The surface this nanobody covered lay on an ABC transporter domain-containing protein from Micromonosporaceae. It was a patch of helices and adjoining loops, where greasy side chains mingled with arginines.

Target sequence: MTPLLHARGITVRYGSLAALDGVDLRIADGERHALIGPNGAGKTTLLDVLGGRTRSGGGRVWLAGRDVTRLGPAARARRGIGRIHQRPAVWSTLTATENVLVAALPHAVRPAGWRPGARRRAAEHTAAALLARVGLGKLGATPAGQLAHGQRRQLEIAVALAGRPRLLLLDEPAAGLSAAEVGRLAEFLRVLPRAVGVLLVEHRLDLVYALCDTVTVLRDGRTLATGTPAEIRASGPVRQAYAEGVA

Starting nanobody: QVQLVESGGSLVQPGGSLRLSCAASGRTSIIDVVGWFRQAPGKEREFVAAISWRDGITNYADSAKGRFTLSRDNTKNTVYLQMNSLKPDDTAVYYCAAALIYLGSTEERWFSYWGQGTQVTVSS

Structure prediction before any mutation:
């Protein structure tokens, strides 16, 4: 079975430092895959390589069987990579609805009984539904720059999903969220259709163990272990890596 | 969480009409869209039509336009597919499906809950 995402031998150097040193990763179609590890393990660098923001010095990336190694972020997005960053990337002067609409409009399906503007109205329906699902249903007319940090995170997730990704890259999506907001995020990820695979970088291992099928652990730019949540939870080497890296 | 039960499949003559029903139960408040797919023998399952649970906006495959009409009954949590001018090519098992997050895609992988199917046969 061909994986949705396959990264092989990914190497990234900053001067003499190998931020990634021969990292492998495989994600099946619809899989919820967690990427964990101590601070400085290379997690964000790997997401940057997979999203096309950072060029690897070595290795290859395939998306849906196609080599995308040399493609930039926009080309990977067109092939189904949706990404949120650690810092939300939304248009501050546009409303929440307008942010989602920009992402949804290329994929809008015209409803029966075509009229002028039917494509835009379909995209507006999608935007309203996504905003409601992430907990922003009452804030559609609010400029994104006026949203609180947690609300901007929720908006970024809605924007990424509006692009109908095959794989959603989530870089610490729970960071800075209240307990109620984390609960909404977890439920959203739980109900997300298997049409969308997820690569989740999180420090919250309770989320990882509750939501993900497979866990990959990075240490010092290398893969330490890959397995089910139960296997990783039981792993002595993984516990040791966290004890040494995080007191 | 959500259960879907189709009914109304039967044998009909070419040119005839048939009404399929899809009854939803369980946590129906989380449904965004209910759709119909069909699978003829030896073929892949294909999209037929979908209707938004909340606002009734419909989307039809080209093969269904002009002949099939979706409607819903909010009081019974039921979606209906009225099929008119039936042709032998319409012979298939018809499946009801629900999407919890619907982005306008006709691909079945966006639909999270499925019924068991109801057989429609069009022959003389």

Residues are numbered sequentially along each chain, not by an antibody scheme. The binder's CDR3 loop made most of the starting contacts, reaching from the target's L130 and R133 across R164 to the stretch from F188 to V196. CDR1 met the target at R133, and CDR2 at H125.

Nothing here was measured in a lab: all structures and binding effects are computational predictions. Each variant was built on and compared with the template, meaning the best design up to that point.

## Variant 1: W110L

In simulations of the complex, the W110L variant was predicted to bind far less favorably than the template. The binder's W110, in CDR3, had rested against the target's R164, P193, A195 and V196, and with leucine there was no reliable pose. Leucine is also hydrophobic, but it probably could not span the surface covered by tryptophan's broad, flat ring.

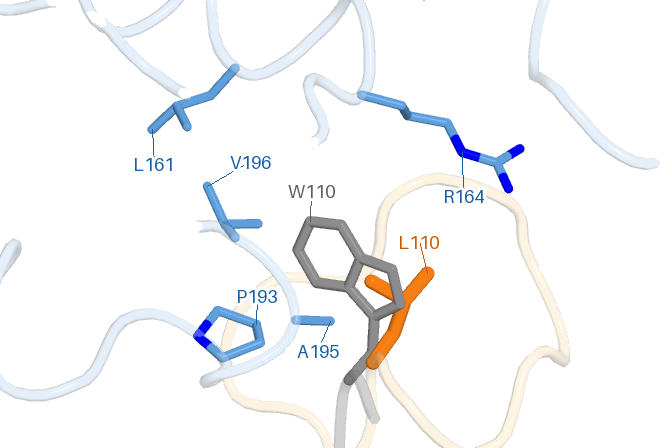
W110L beside target R164, P193, A195 and V196, with the old side chain in gray, the new one in orange and target residues in blue. Here and below, any dashes link polar atoms that lie close in one sampled model; only those that persist from model to model count as bonds in the text.

## Variant 2: R109Y and S112H

Together, R109Y and S112H presumably made the binder much inferior to the template. In CDR3, R109 had lain against the target's A195 and hydrogen-bonded to its backbone, while S112 only grazed target P193. Moving an arginine away from the target's like-charged R166 might have seemed helpful, but the variant could not be placed with confidence. Either mutation could have been responsible.

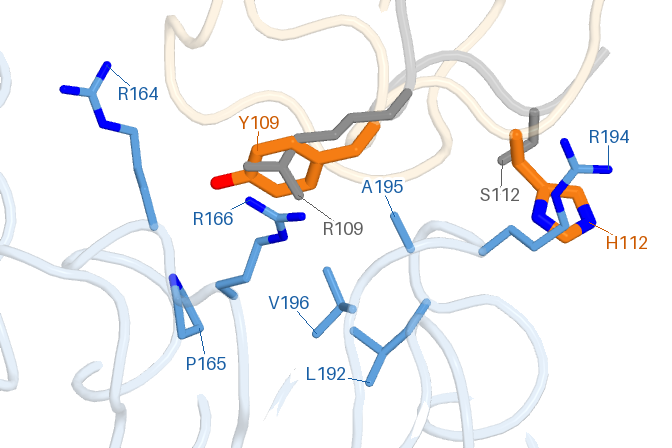
R109Y and S112H near target R164, R166, R194 and A195.

## Variant 3: L103M

Under L103M, the predicted interface became neither stronger nor weaker. Methionine at this CDR3 position kept leucine's contacts with target L130, L161 and R164, including the backbone hydrogen bond to R164. The binder's Y102 also picked up target H125. One flexible hydrophobic side chain seemed able to stand in for another, and the template kept its leucine.

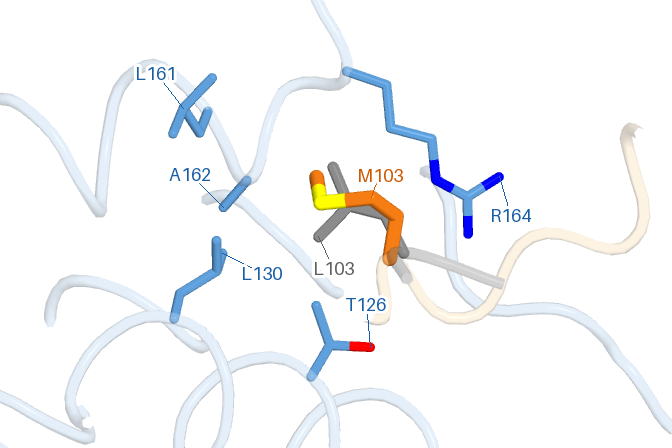
L103M among target L130, L161 and R164.

## Variant 4: R27W

Computationally, the binder carrying R27W bound unfavorably compared with the template. R27, in CDR1, had only brushed the target's E187, and the variant gave no dependable pose. So faint a contact explains little, although losing a positive charge near a glutamate may have mattered.

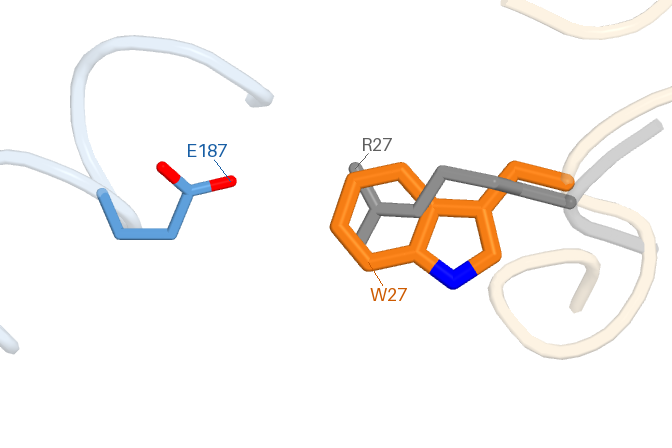
R27W near target E187.

## Variant 5: S52Q and N59Y

With S52Q and N59Y, the modelled interaction was essentially undisturbed. Both sit in CDR2. S52 had skimmed target H125, and glutamine added a light touch on A129. N59 had skimmed target V109 and R110, whereas tyrosine brushed H125. The binder's R109 also lost its hydrogen bond to target A195. The larger side chains found no firm contact, and neither was kept.

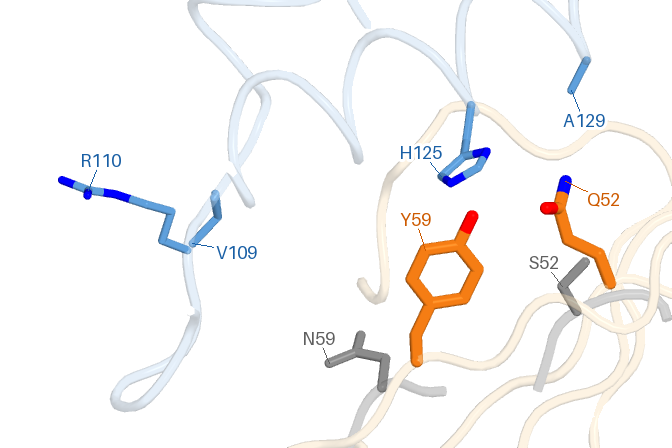
S52Q and N59Y with target V109, R110, H125 and A129.

## Variant 6: R27K and W110T

For R27K with W110T, the predicted outcome was a large loss of affinity, and no trustworthy pose emerged. Lysine preserved the binder's positive charge near target E187, but threonine offered only a small, polar replacement for the ring that had covered R164, P193, A195 and V196. The earlier W110L result makes W110T the likelier cause, though the two mutations were not separated.

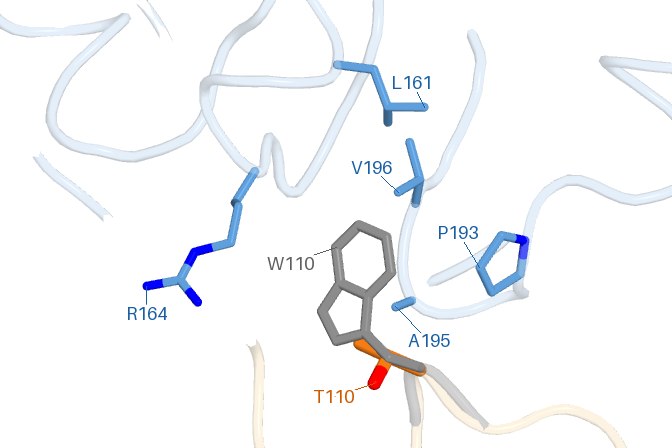
W110T with target R164, P193, A195 and V196, shown by laying the variant onto the earlier design's pose.

## Variant 7: G104R

The G104R variant was predicted to bind less favorably than the template. G104, in CDR3, had been just within reach of target V109 and R164, and the arginine version had no convincing pose. A long, positive side chain may have crowded this spot or repelled R164, or the loop may have needed glycine's flexibility.

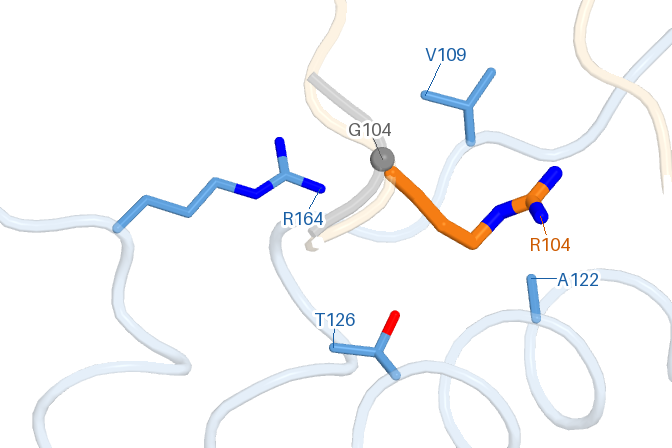
G104R near target V109, A122, T126 and R164.

## Variant 8: I57Y

I57Y presumably made the binder superior to the template at binding the target. Isoleucine at this CDR2 position had hardly reached target H125, while tyrosine settled against both H125 and A122. Its longer, flat side chain apparently turned a glancing contact into useful packing, even though the binder's I101 lost contact with target P193. This variant became the template.

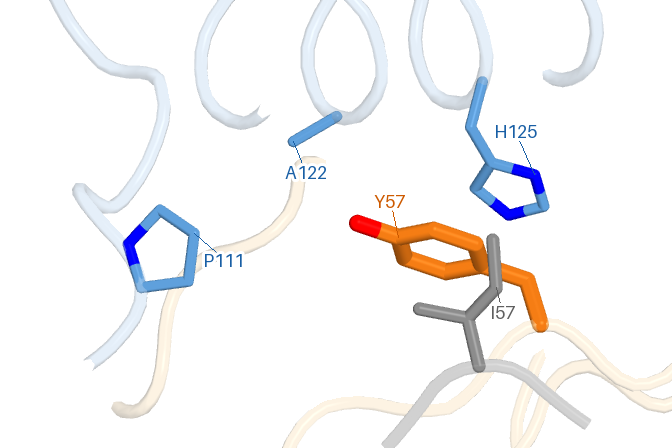
I57Y beside target P111, A122 and H125.

## Variant 9: Y57F

Y57F left the computed strength of the interface about the same. Phenylalanine lay against target A122 and H125 just as tyrosine had. Since the two differ only by a hydroxyl, the benefit at this position probably came from the aromatic ring. The template retained Y57.

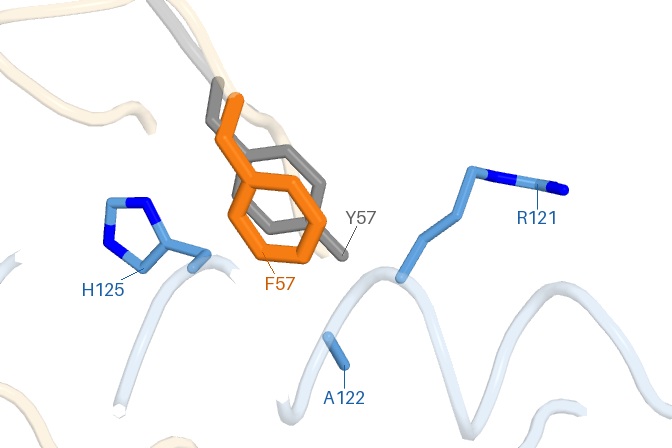
Y57F beside target R121, A122 and H125.

## Variant 10: I101Q and L103M

The binder carrying I101Q and L103M was computed to bind far worse than the template, and its pose was uncertain. I101, in CDR3, had nestled among target R133, L161, F188, V191 and L192, with L103 alongside on L130, L161 and R164. L103M alone had been tolerated on the earlier template, so suspicion falls on I101Q. A polar amide would be a poor match for this largely oily pocket.

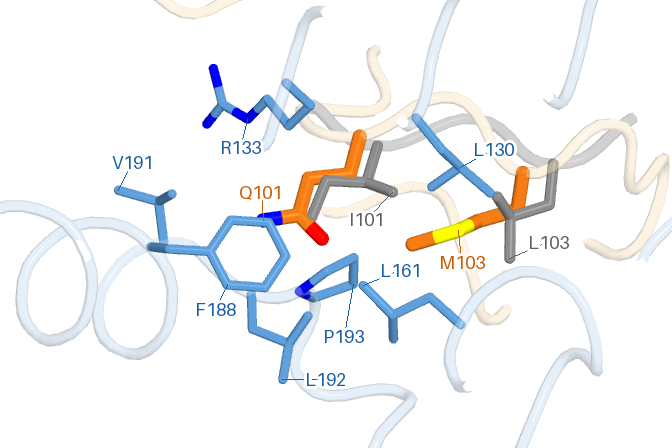
I101Q and L103M with target L130, R133, L161, F188, V191 and L192.

## Variant 11: I30E and R109L

Due to I30E and R109L, the predicted interaction was undermined. In CDR1, E30 kept isoleucine's backbone hydrogen bond to target R133 but brought a negative charge close to E187. In CDR3, L109 lay against target R194 and A195 and kept the main-chain hydrogen bond with A195, but could not make the one from arginine's side chain. Charge repulsion, the missing bond or both could account for the loss.

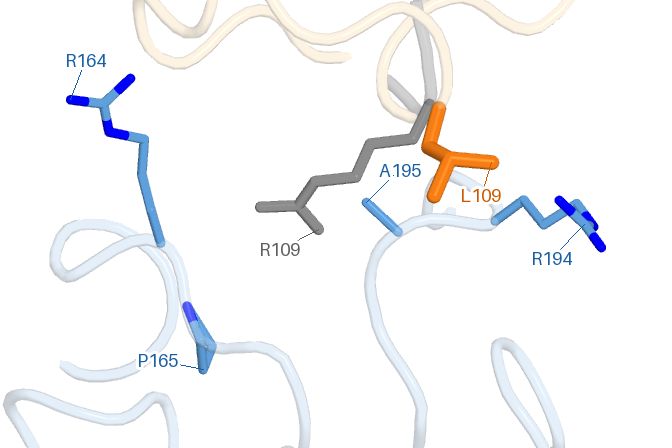
R109L near target R164, P165, R194 and A195.

## Variant 12: L100K

The prediction for L100K was a gain of affinity. Lysine at this CDR3 position still leaned on target V191, though leucine's backbone hydrogen bond to R133 disappeared. Nearby, the binder's Y102 came to rest on target H125, T126 and A129.

There were other losses: the binder's I30 gave up its hydrogen bond to R133, L103 its packing on R164, and R109 its main-chain bond with A195. The gain may therefore have come from the loop settling differently around Y102, since lysine made no new contact of its own. This variant became the template.

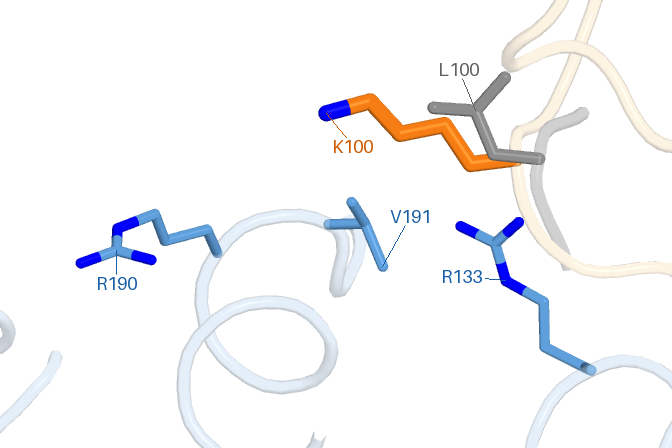
L100K near target R133, R190 and V191.

## Variant 13: D32A

In simulations, the D32A variant was predicted to bind about as favorably as the template. Neither aspartate nor alanine at this CDR1 position made a lasting contact with the target, which fits the lack of an effect. D32 stayed.

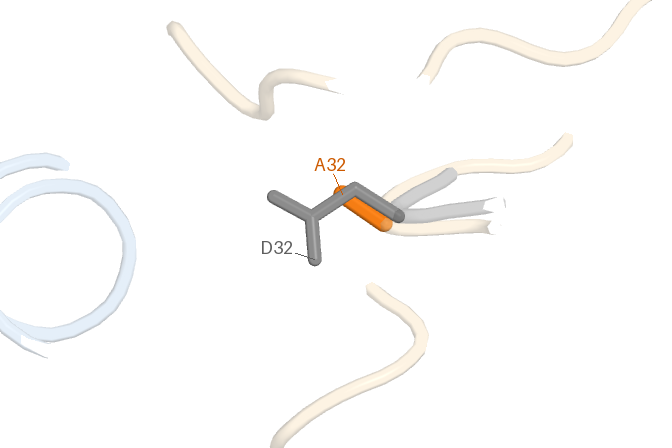
D32A, with no target residue close enough to be drawn.

## Variant 14: K100P and S105T

Combining K100P and S105T presumably made the binder better than the template. P100 kept the contact with target V191, added P193 and restored the backbone hydrogen bond to R133. Proline's compact ring may have suited this hydrophobic edge while stiffening CDR3. T105, in the same loop, only grazed target R164, where serine had packed.

Elsewhere, the binder's R27 formed a salt bridge with target E187, R109 hydrogen-bonded to the backbone of A195, and R54 shifted from A128 to A132. The binder's I101 and L103 lost contact with L192 and L161, respectively. Neither mutation was tested alone, so the credit belongs to the pair, and both entered the template.

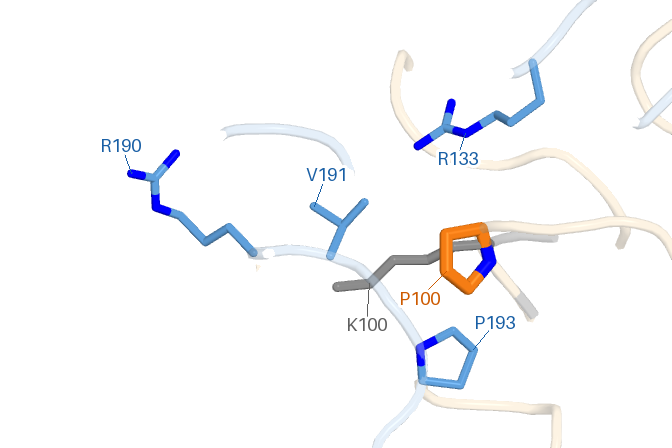
K100P near target R133, R190, V191 and P193.

## Variant 15: R54I and L103I

Under R54I and L103I, the modelled interface was about as strong as before. In CDR2, I54 lay on target A129, where arginine had lain on A132. In CDR3, I103 kept the L130 contact and the backbone hydrogen bond to R164, gaining packing on R164 but losing a bond to T126.

The binder's I30 and D32 engaged target R133 and I101 regained L161, while Y102 left H125. These exchanges seemed to cancel out, and the template was unchanged.

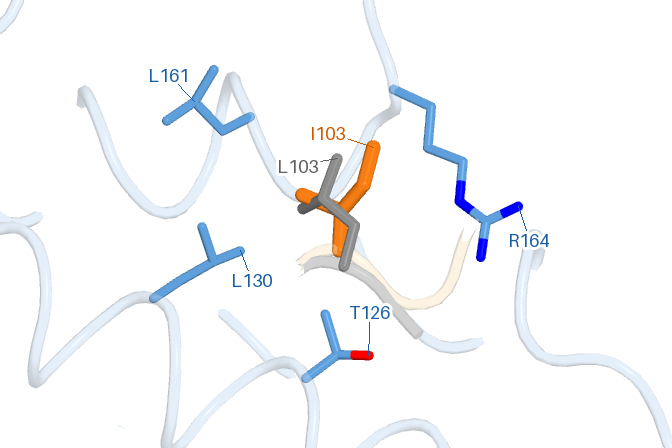
L103I among target T126, L130, L161 and R164.

## Variant 16: R109Y

The binder carrying R109Y alone was computed to bind less well than the template. Arginine had hydrogen-bonded to the backbone of target A195. Tyrosine bonded instead to the backbones of R164 and P165, and lay against R166 and A195.

The rest of CDR3 shifted too. The binder's P100 and I101 both lost target P193, I101 gained L192, and the backbone bond to R164 passed from L103, which now packed on that residue, to G104. The contacts do not clearly explain the loss, but tyrosine may have drawn the loop out of a better fit. R109 stayed.

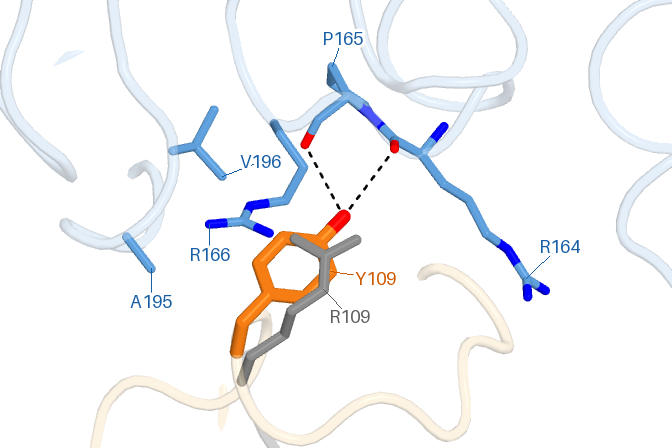
R109Y near target R164, P165, R166 and A195.

## What this target wants from a binder

The best design was variant 14, which carried I57Y, L100P and S105T relative to the start. It was predicted to bind far better than the starting nanobody, with a confidently modelled interface.

Final sequence: QVQLVESGGSLVQPGGSLRLSCAASGRTSIIDVVGWFRQAPGKEREFVAAISWRDGYTNYADSAKGRFTLSRDNTKNTVYLQMNSLKPDDTAVYYCAAAPIYLGTTEERWFSYWGQGTQVTVSS

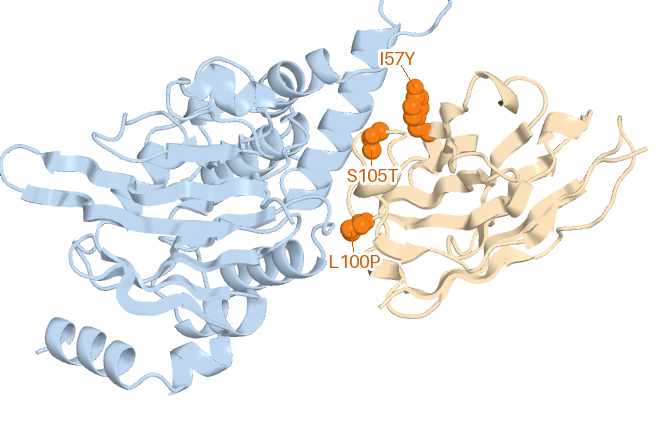
The whole final complex, with the target in pale blue, the binder in pale orange and the side chains that differ from the start as orange spheres.

The predictions favored an interface carried by a largely hydrophobic CDR3. That meant keeping the binder's broad W110 ring over target R164, P193 and V196, and a nonpolar I101 against F188 and P193. Position 103 accepted leucine or methionine against target L130, and isoleucine when paired with R54I, always with a backbone bond to R164. The binder's Y102 lay along target H125, T126 and A129, and proline at 100, together with T105, did best beside target V191 and P193.

Around that core, the models preferred an aromatic ring at binder position 57 against target H125, with tyrosine and phenylalanine equally suitable. They also favored keeping arginine at 27, near target E187, and at 109, beside A195.

They argued against shrinking W110, putting arginine at 104, and placing tryptophan at 27 or tyrosine at 109. With less certainty, because these came from paired mutations, they also discouraged a polar residue at 101, leucine at 109, and a negative charge at 30 near the target's E187.